# Designing a minibinder for a bacterial TonB C-terminal domain-containing protein

Target sequence: MTPASASAGYLKNPAPEYPSLAMRRGWEGTVLLRVHVLASGKPGDIQIQKSSGRDQLDDAALAAVKRWSFVPAKQGDVAQDGWVSVPIDFKIK

Starting minibinder: QRPRRLSPRAFRRNARRLAREFGLRVVRVRDDYLLARDADGQPYVFQRRDPVIVGFALESDDFERLLARQ

Predicted starting complex, target first:
């Protein structure tokens, strides 16, 4: 059984935009997302497994990851639904 | 007004911190990515994507391809 993952670096998975308010306020943090990866490789539901503590950062991460491509979980060579965790660290320094 | 780029040194420091935070064993560190494994051997990468670091699980083939790079 091969777990779901995000695509290799050959796919363009755009990074989240740093929200302007968060940048001005110097807010940083890590958002841990839990992504339902469909057998097709498209993301389904995306849940915040652990908030960064700032809604603006959490929302930016969600908006970006909704557009990402994933490699589905597989049983042998057969694609199936699965979940993958995606940490995103917002850092100004 | 603040710099929007992570220096390679800042990236390496922060990626190591993230790997430690998530209980991952670091396998390789470079200026723009860090490779790691969890306790079950699942490969992960953290990539510099200024001004953020993004992490995700990798397929074994992709991980091995990255390891083969010098």
């Amino acid at each position: 059984m091969t777990p779901a993952s995000a695509s290799a670096g050959y796919l363009k998975n755009p990074a989240p935009e740093y929200p302007s308010l968060a940048m001005r306020r110097g807010w940083e943090g890590t958002v841990l997302l839990r992504v339902h990866v469909l057998a097709s490789g498209k993301p389904g539901d995306i849940q915040i497994q652990k908030s960064s503590g700032r809604d603006q950062l959490d929302d930016a991460a969600l908006a970006a990851v909704k557009r990402w491509s994933f490699v589905p979980a597989k049983q042998g060579d057969v694609a199936q639904d699965g979940w993958v965790s995606v940490p995103i660290d917002f850092k100004i320094k | 007004q603040r710099p929007r780029r992570l220096s390679p040194r800042a990236f390496r420091r922060n990626a190591r911190r993230l790997a430690r935070e998530f209980g991952l064993r670091v396998v390789r560190v470079r200026d723009d990515y860090l490779l790691a494994r969890d306790a079950d051997g699942q490969p992960y990468v953290f990539q510099r994507r200024d001004p953020v670091i993004v992490g995700f699980a990798l397929e074994s083939d992709d991980f091995e391809r990255l390891l083969a790079r010098q």

All structures and binding effects here are computed estimates, and none has been tested experimentally.

## The surface around target P87

Binder F22, in helix 1, rests against target T30, L32 and P87. Does F to W at position 22 make the binder less effective? Yes, predicted binding is weaker, and the variant has no reliable placement on the target. The larger ring may not fit the space. The starting design remains the template, the best design so far.

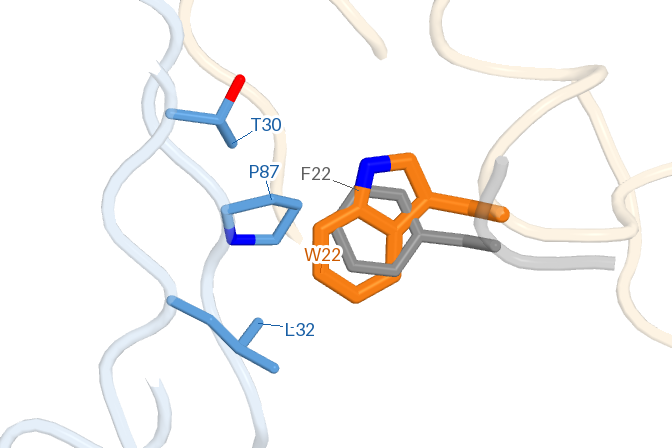
F to W at position 22 beside target T30, L32 and P87, with the old side chain gray, the new one orange and target residues blue. These views use one predicted model apiece and draw its polar contacts as dashes; the text counts only contacts that most of the models share.

In binder strand 3, Q42 grazes target P3 and F46 lies against target P87. How would binding shift with Q to M at position 42 and F to N at position 46? It would likely weaken, and no convincing complex emerges. Replacing a ring with a small polar amide could uncover P87, though either mutation may be responsible.

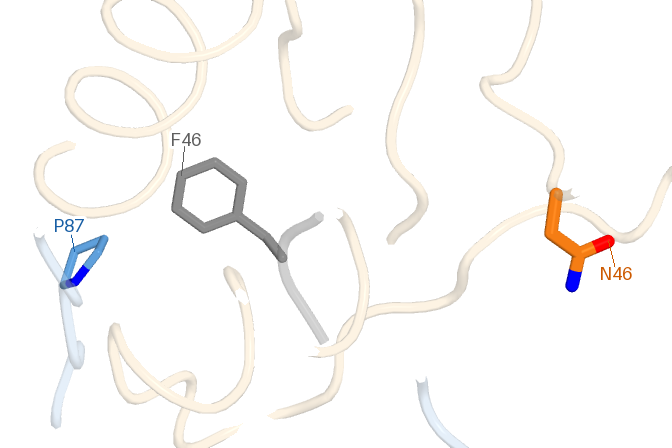
F to N at position 46 near target P87, with the variant overlaid on the template's pose.

Binder G55, in strand 4, forms a backbone hydrogen bond with target P87. Does binding rise with G to L at position 55, together with Q to N at position 42, the light contact with target P3? No, it is predicted to fall, and the binding geometry becomes uncertain. Leucine may crowd the paired backbones, but this trial cannot separate the mutations.

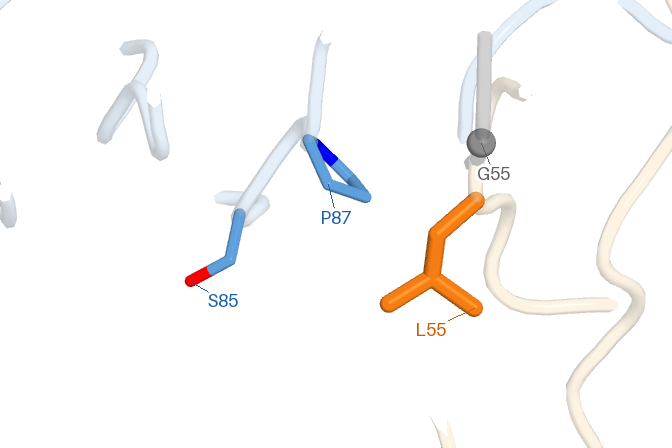
G to L at position 55 beside target S85 and P87.

Would a variant with only G to Y at position 55, that same backbone partner of target P87, bind less well than the template? Yes, it is expected to, again without a trustworthy pose. Both bulky replacements fit the idea that this close approach needs glycine's lack of a side chain.

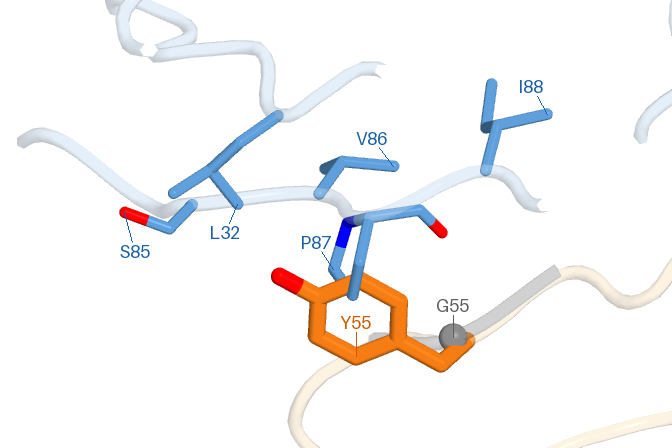
G to Y at position 55, overlaid on the template's pose, near target L32 and S85 through I88.

## Along binder strands 3 and 4

Binder A57 touches target S5 and makes a backbone hydrogen bond with target A6, while binder R2 has no lasting contact. Do R to S at position 2 and A to P at position 57 make the binder less effective? No, the prediction is for stronger binding. P57 keeps those interactions and also reaches target V84, while S2 stays clear of the target. Proline plausibly adds nonpolar contact and stiffens the strand's end, although its effect is not isolated. Both mutations enter the template.

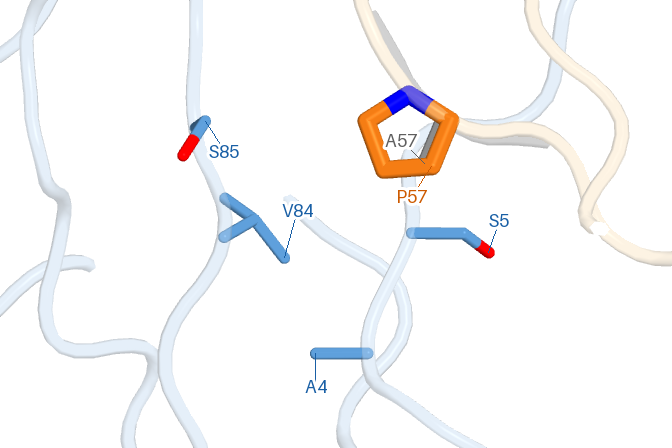
A to P at position 57 among target A4, S5, V84 and S85.

Binder V54 sits against target W68 and I88, and binder L58 against target A8. How would binding respond to V to Y at position 54 and L to T at position 58? It would probably weaken. Y54 keeps its neighbors, reaches target A15 and hydrogen-bonds to the backbone of target N13, which binder R49 stops doing. T58 bonds to the backbone of target A6. New hydrogen bonds need not help, perhaps because polar groups must shed water to form them.

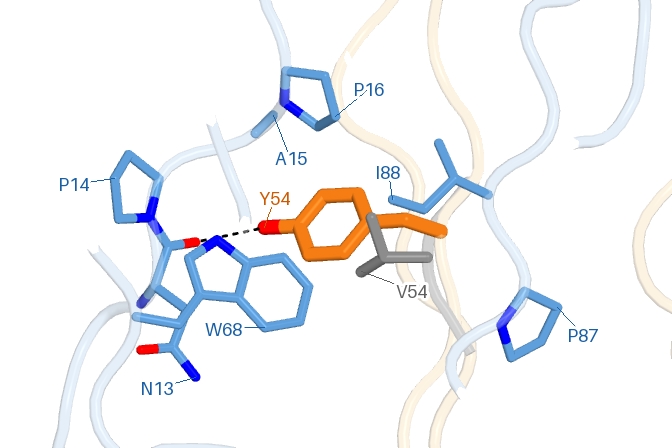
V to Y at position 54 near target N13, A15, W68 and I88.

Binder R49 lies against target A15 and hydrogen-bonds to the backbone of target N13. Does binding rise after R to Q at position 49? No, predicted binding stays about level. Q49 keeps the A15 contact without the hydrogen bond, suggesting that the bond contributes little. The template retains arginine.

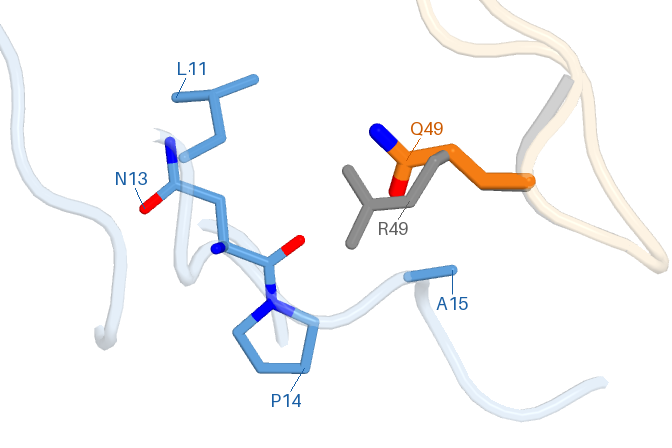
R to Q at position 49 beside target L11, N13, P14 and A15.

## The binder's helices and loops

In the template, binder R4 touches target I92, and binder A10 brushes target K93. Would a variant with R to S at position 4 and A to W at position 10 bind less well? Yes, far less well by prediction, with no dependable pose. Serine may give up the I92 contact, or tryptophan may crowd the target's C-terminal end.

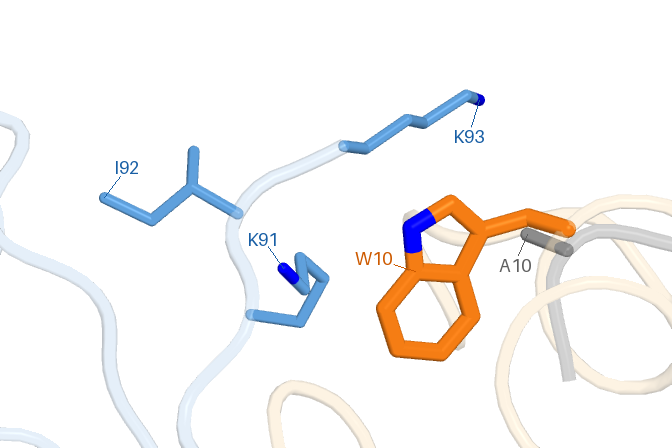
A to W at position 10 near target K91, I92 and K93.

Binder E59, in a loop, leans on target V71, while binder R65, in helix 2, makes no steady contact. Do E to N at position 59 and R to L at position 65 make the binder less effective? Yes, modeled binding drops. N59 only skims target S5 and V71, and L65 remains uninvolved, although binder F56 gains contact with target S7 and A8. Asparagine may be too short to cover V71, or the helix mutation may act indirectly.

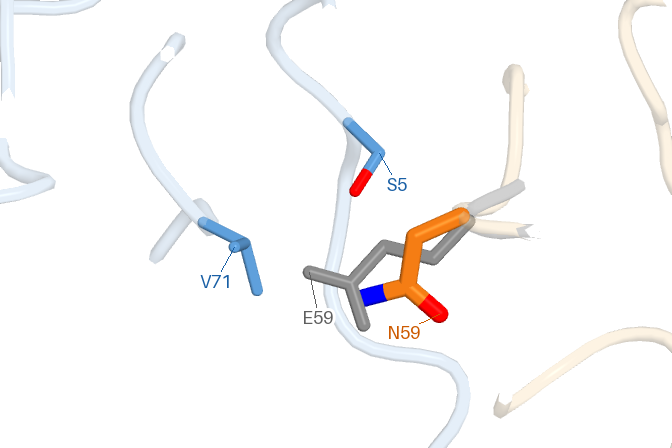
E to N at position 59 near target S5 and V71.

Binder N14, in helix 1, lies against target K91. How would binding shift with N to Y at position 14? It would likely weaken. Tyrosine still touches K91, but binder L6 no longer does. The salt bridge from binder R17 to target D89 also disappears, as does binder V54's contact with target I88. The ring seems to displace its neighbors.

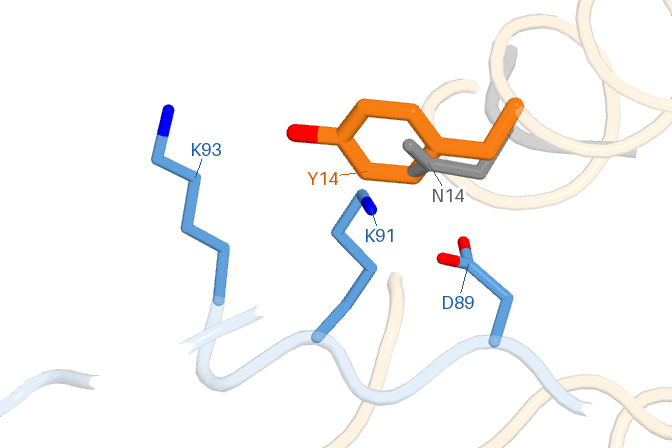
N to Y at position 14 beside target D89, K91 and K93.

Binder R17 forms that salt bridge with target D89 while sitting near the like charge of target K91. Does binding rise after R to E at position 17? No, it falls in the prediction. E17 finds no stable partner, and binder V54 loses target I88. Pairing with D89 apparently matters more than relieving repulsion from K91.

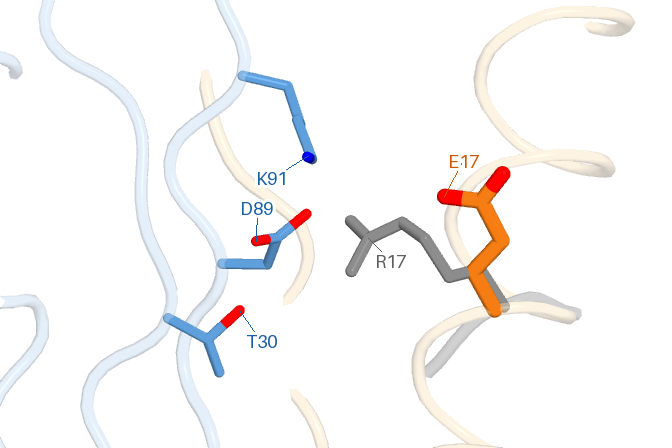
R to E at position 17 near target T30, D89 and K91.

Would R to Y at position 4, which touches target I92, and R to S at position 17, the partner of target D89, give a poorer binder than the template? Yes, binding is expected to weaken. Y4 reaches target M23 as well as I92, but S17 loses touch with the target, and binder V54 again leaves target I88. As with glutamate, the missing salt bridge is a likely cause.

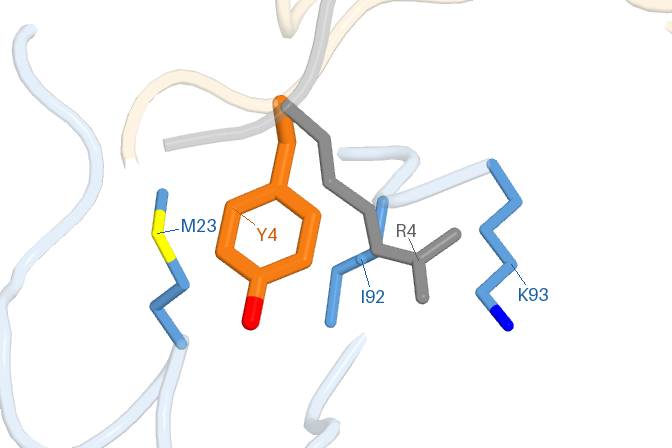
R to Y at position 4 beside target M23, I92 and K93.

## Around target D89, K91 and the N13–Y18 loop

Binder L18, in helix 1, contacts target T30 and D89. Binder P51, in the loop before strand 4, rests on target Y18. Do L to I at position 18 and P to A at position 51 make the binder less effective? No, it is predicted to be far more effective. I18 keeps only D89, while A51 keeps Y18 and adds a backbone hydrogen bond with target K91. Binder V52 gains target P16, and binder F56 gains target S7. A less constrained loop may extend the backbone pairing, though isoleucine could also contribute. Both mutations join the template.

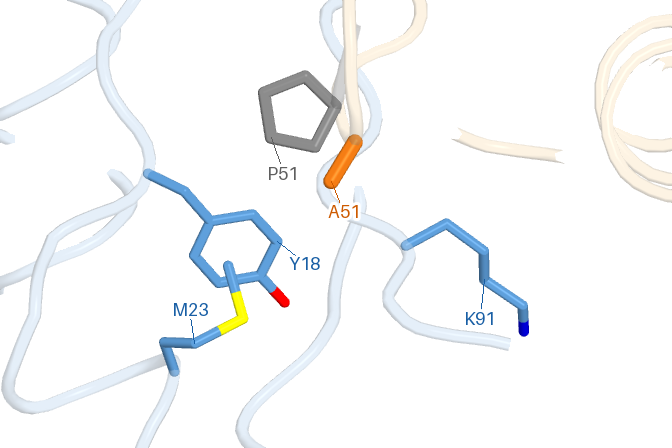
P to A at position 51 beside target Y18, M23 and K91.

Binder A51 now contacts target Y18 and K91, and binder Q47 just grazes target A8. How would binding shift with Q to L at position 47 and A to P at position 51? It would probably weaken sharply. Binder L47, F56 and L58 all meet target Y10, but F56 leaves target S7, and binder R13 loses a hydrogen bond to the backbone of target K93. P51 keeps both Y18 and the K91 bond, so that bond alone cannot explain the preceding gain. The result fits a preference for alanine here, but L47 may share the blame.

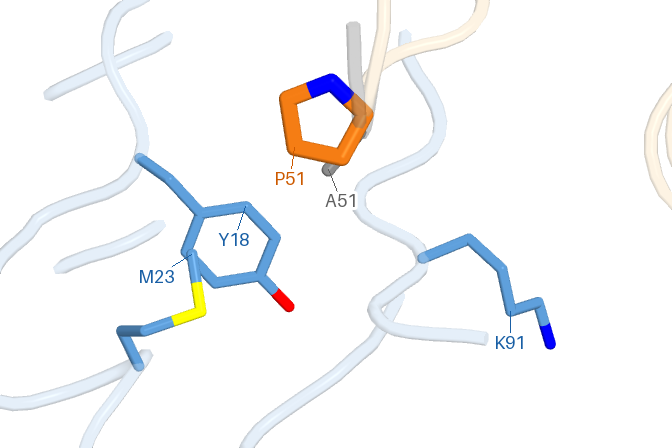
A to P at position 51 beside target Y18, M23 and K91.

Binder Y44 lightly touches target S85, while binder R49 contacts target A15 and bonds to the backbone of target N13. Does binding rise with Y to Q at position 44 and R to L at position 49? No, computed binding falls. Q44 loses contact, and L49 keeps only A15. Since the N13 bond seemed dispensable earlier, the cost may come from removing tyrosine or from placing leucine in a polar spot.

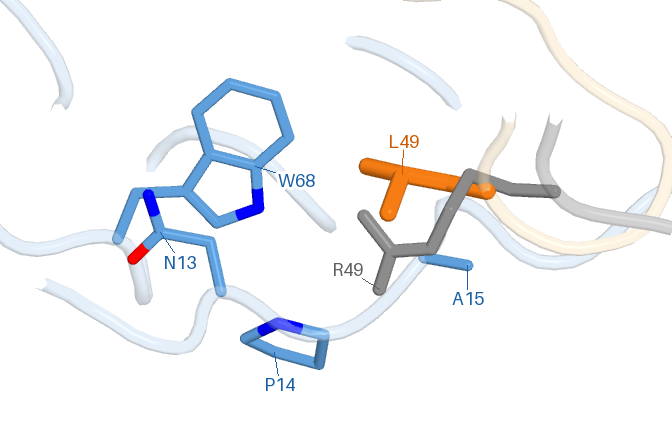
R to L at position 49 near target N13, P14, A15 and W68.

Binder L6, in the N-terminal loop, lies along target K91. Would the variant with L to Y at position 6 bind less well? Yes, it is predicted to bind much less well. Y6 keeps K91 and hydrogen-bonds to target D89, and binder V54 gains target A15. However, binder R13, V52 and F56 lose target K93, P16 and S7, respectively. Accommodating the ring may shift the whole binder.

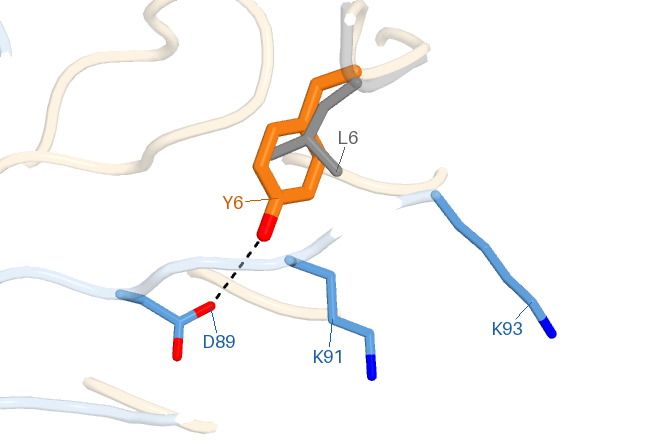
L to Y at position 6 near target D89, K91 and K93.

## The target's N-terminal segment

Binder P57 touches target S5 and V84 and bonds to the backbone of target A6, while binder L58 now rests on target S7. Do P to S at position 57 and L to Q at position 58 make the binder less effective? Yes, much less effective, according to the prediction. S57 retains only the backbone bond, Q58 brushes target S5, A6 and A8, and binder F56 loses S7. Giving up proline's rigidity and nonpolar surface is a plausible cause, though glutamine may contribute.

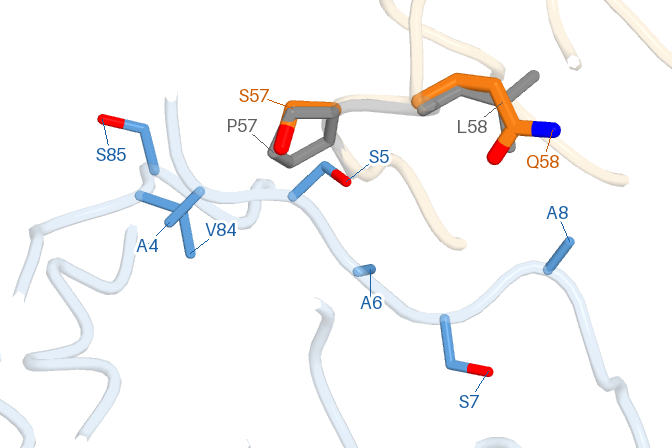
P to S at position 57 and L to Q at position 58 near target A4 through A8, V84 and S85.

How would binding shift with only L to K at position 58, replacing the leucine on target S7? It would probably strengthen. K58 merely skims target S5, S7 and A8, and binder F56 loses target A6. Elsewhere, binder Y44 gains contact with target P87 and a hydrogen bond to the backbone of target S85, while binder V54 reaches target A15. Lysine's own contacts do not explain the gain, which may reflect a subtle repositioning. This variant becomes the template.

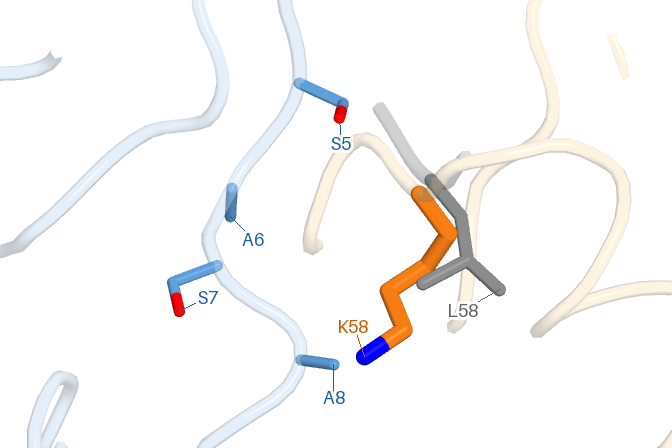
L to K at position 58 beside target S5, A6, S7 and A8.

## What the target wants from a binder

The best design overall carries S2, I18, A51, P57 and K58. It is predicted to bind far better than the starting design, with a confidently modeled interface.

Final minibinder: QSPRRLSPRAFRRNARRIAREFGLRVVRVRDDYLLARDADGQPYVFQRRDAVIVGFPKESDDFERLLARQ

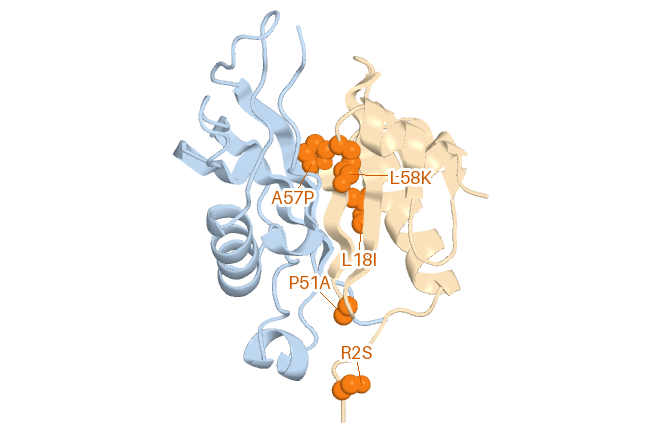
The final complex, with the target pale blue, the binder pale orange and side chains that differ from the start shown as orange spheres.

The predictions favor a binder that pairs backbones with the target: binder A51, I53 and G55 with target K91, D89 and P87, and binder P57 with target A6. They favor glycine at 55 and lean toward alanine at 51 and proline at 57, although those two were only changed alongside other mutations.

Nonpolar contacts surround this pairing. Binder F22, Y44 and F46 cover target P87, binder V54 and F56 meet target W68, and binder V52 rests on target F90. The best prediction also keeps arginine at 17 to pair with target D89, isoleucine at 18 beside it, and L6 and N14 against target K91. At the edges, lysine is favored over leucine at 58, and glutamine does about as well as arginine at 49.

The predictions argue against large rings at binder positions 6, 14 and 55, enlarging F22 to tryptophan, and removing the positive charge at 17. They also caution against adding a local hydrogen bond at the expense of contacts across the rest of the interface.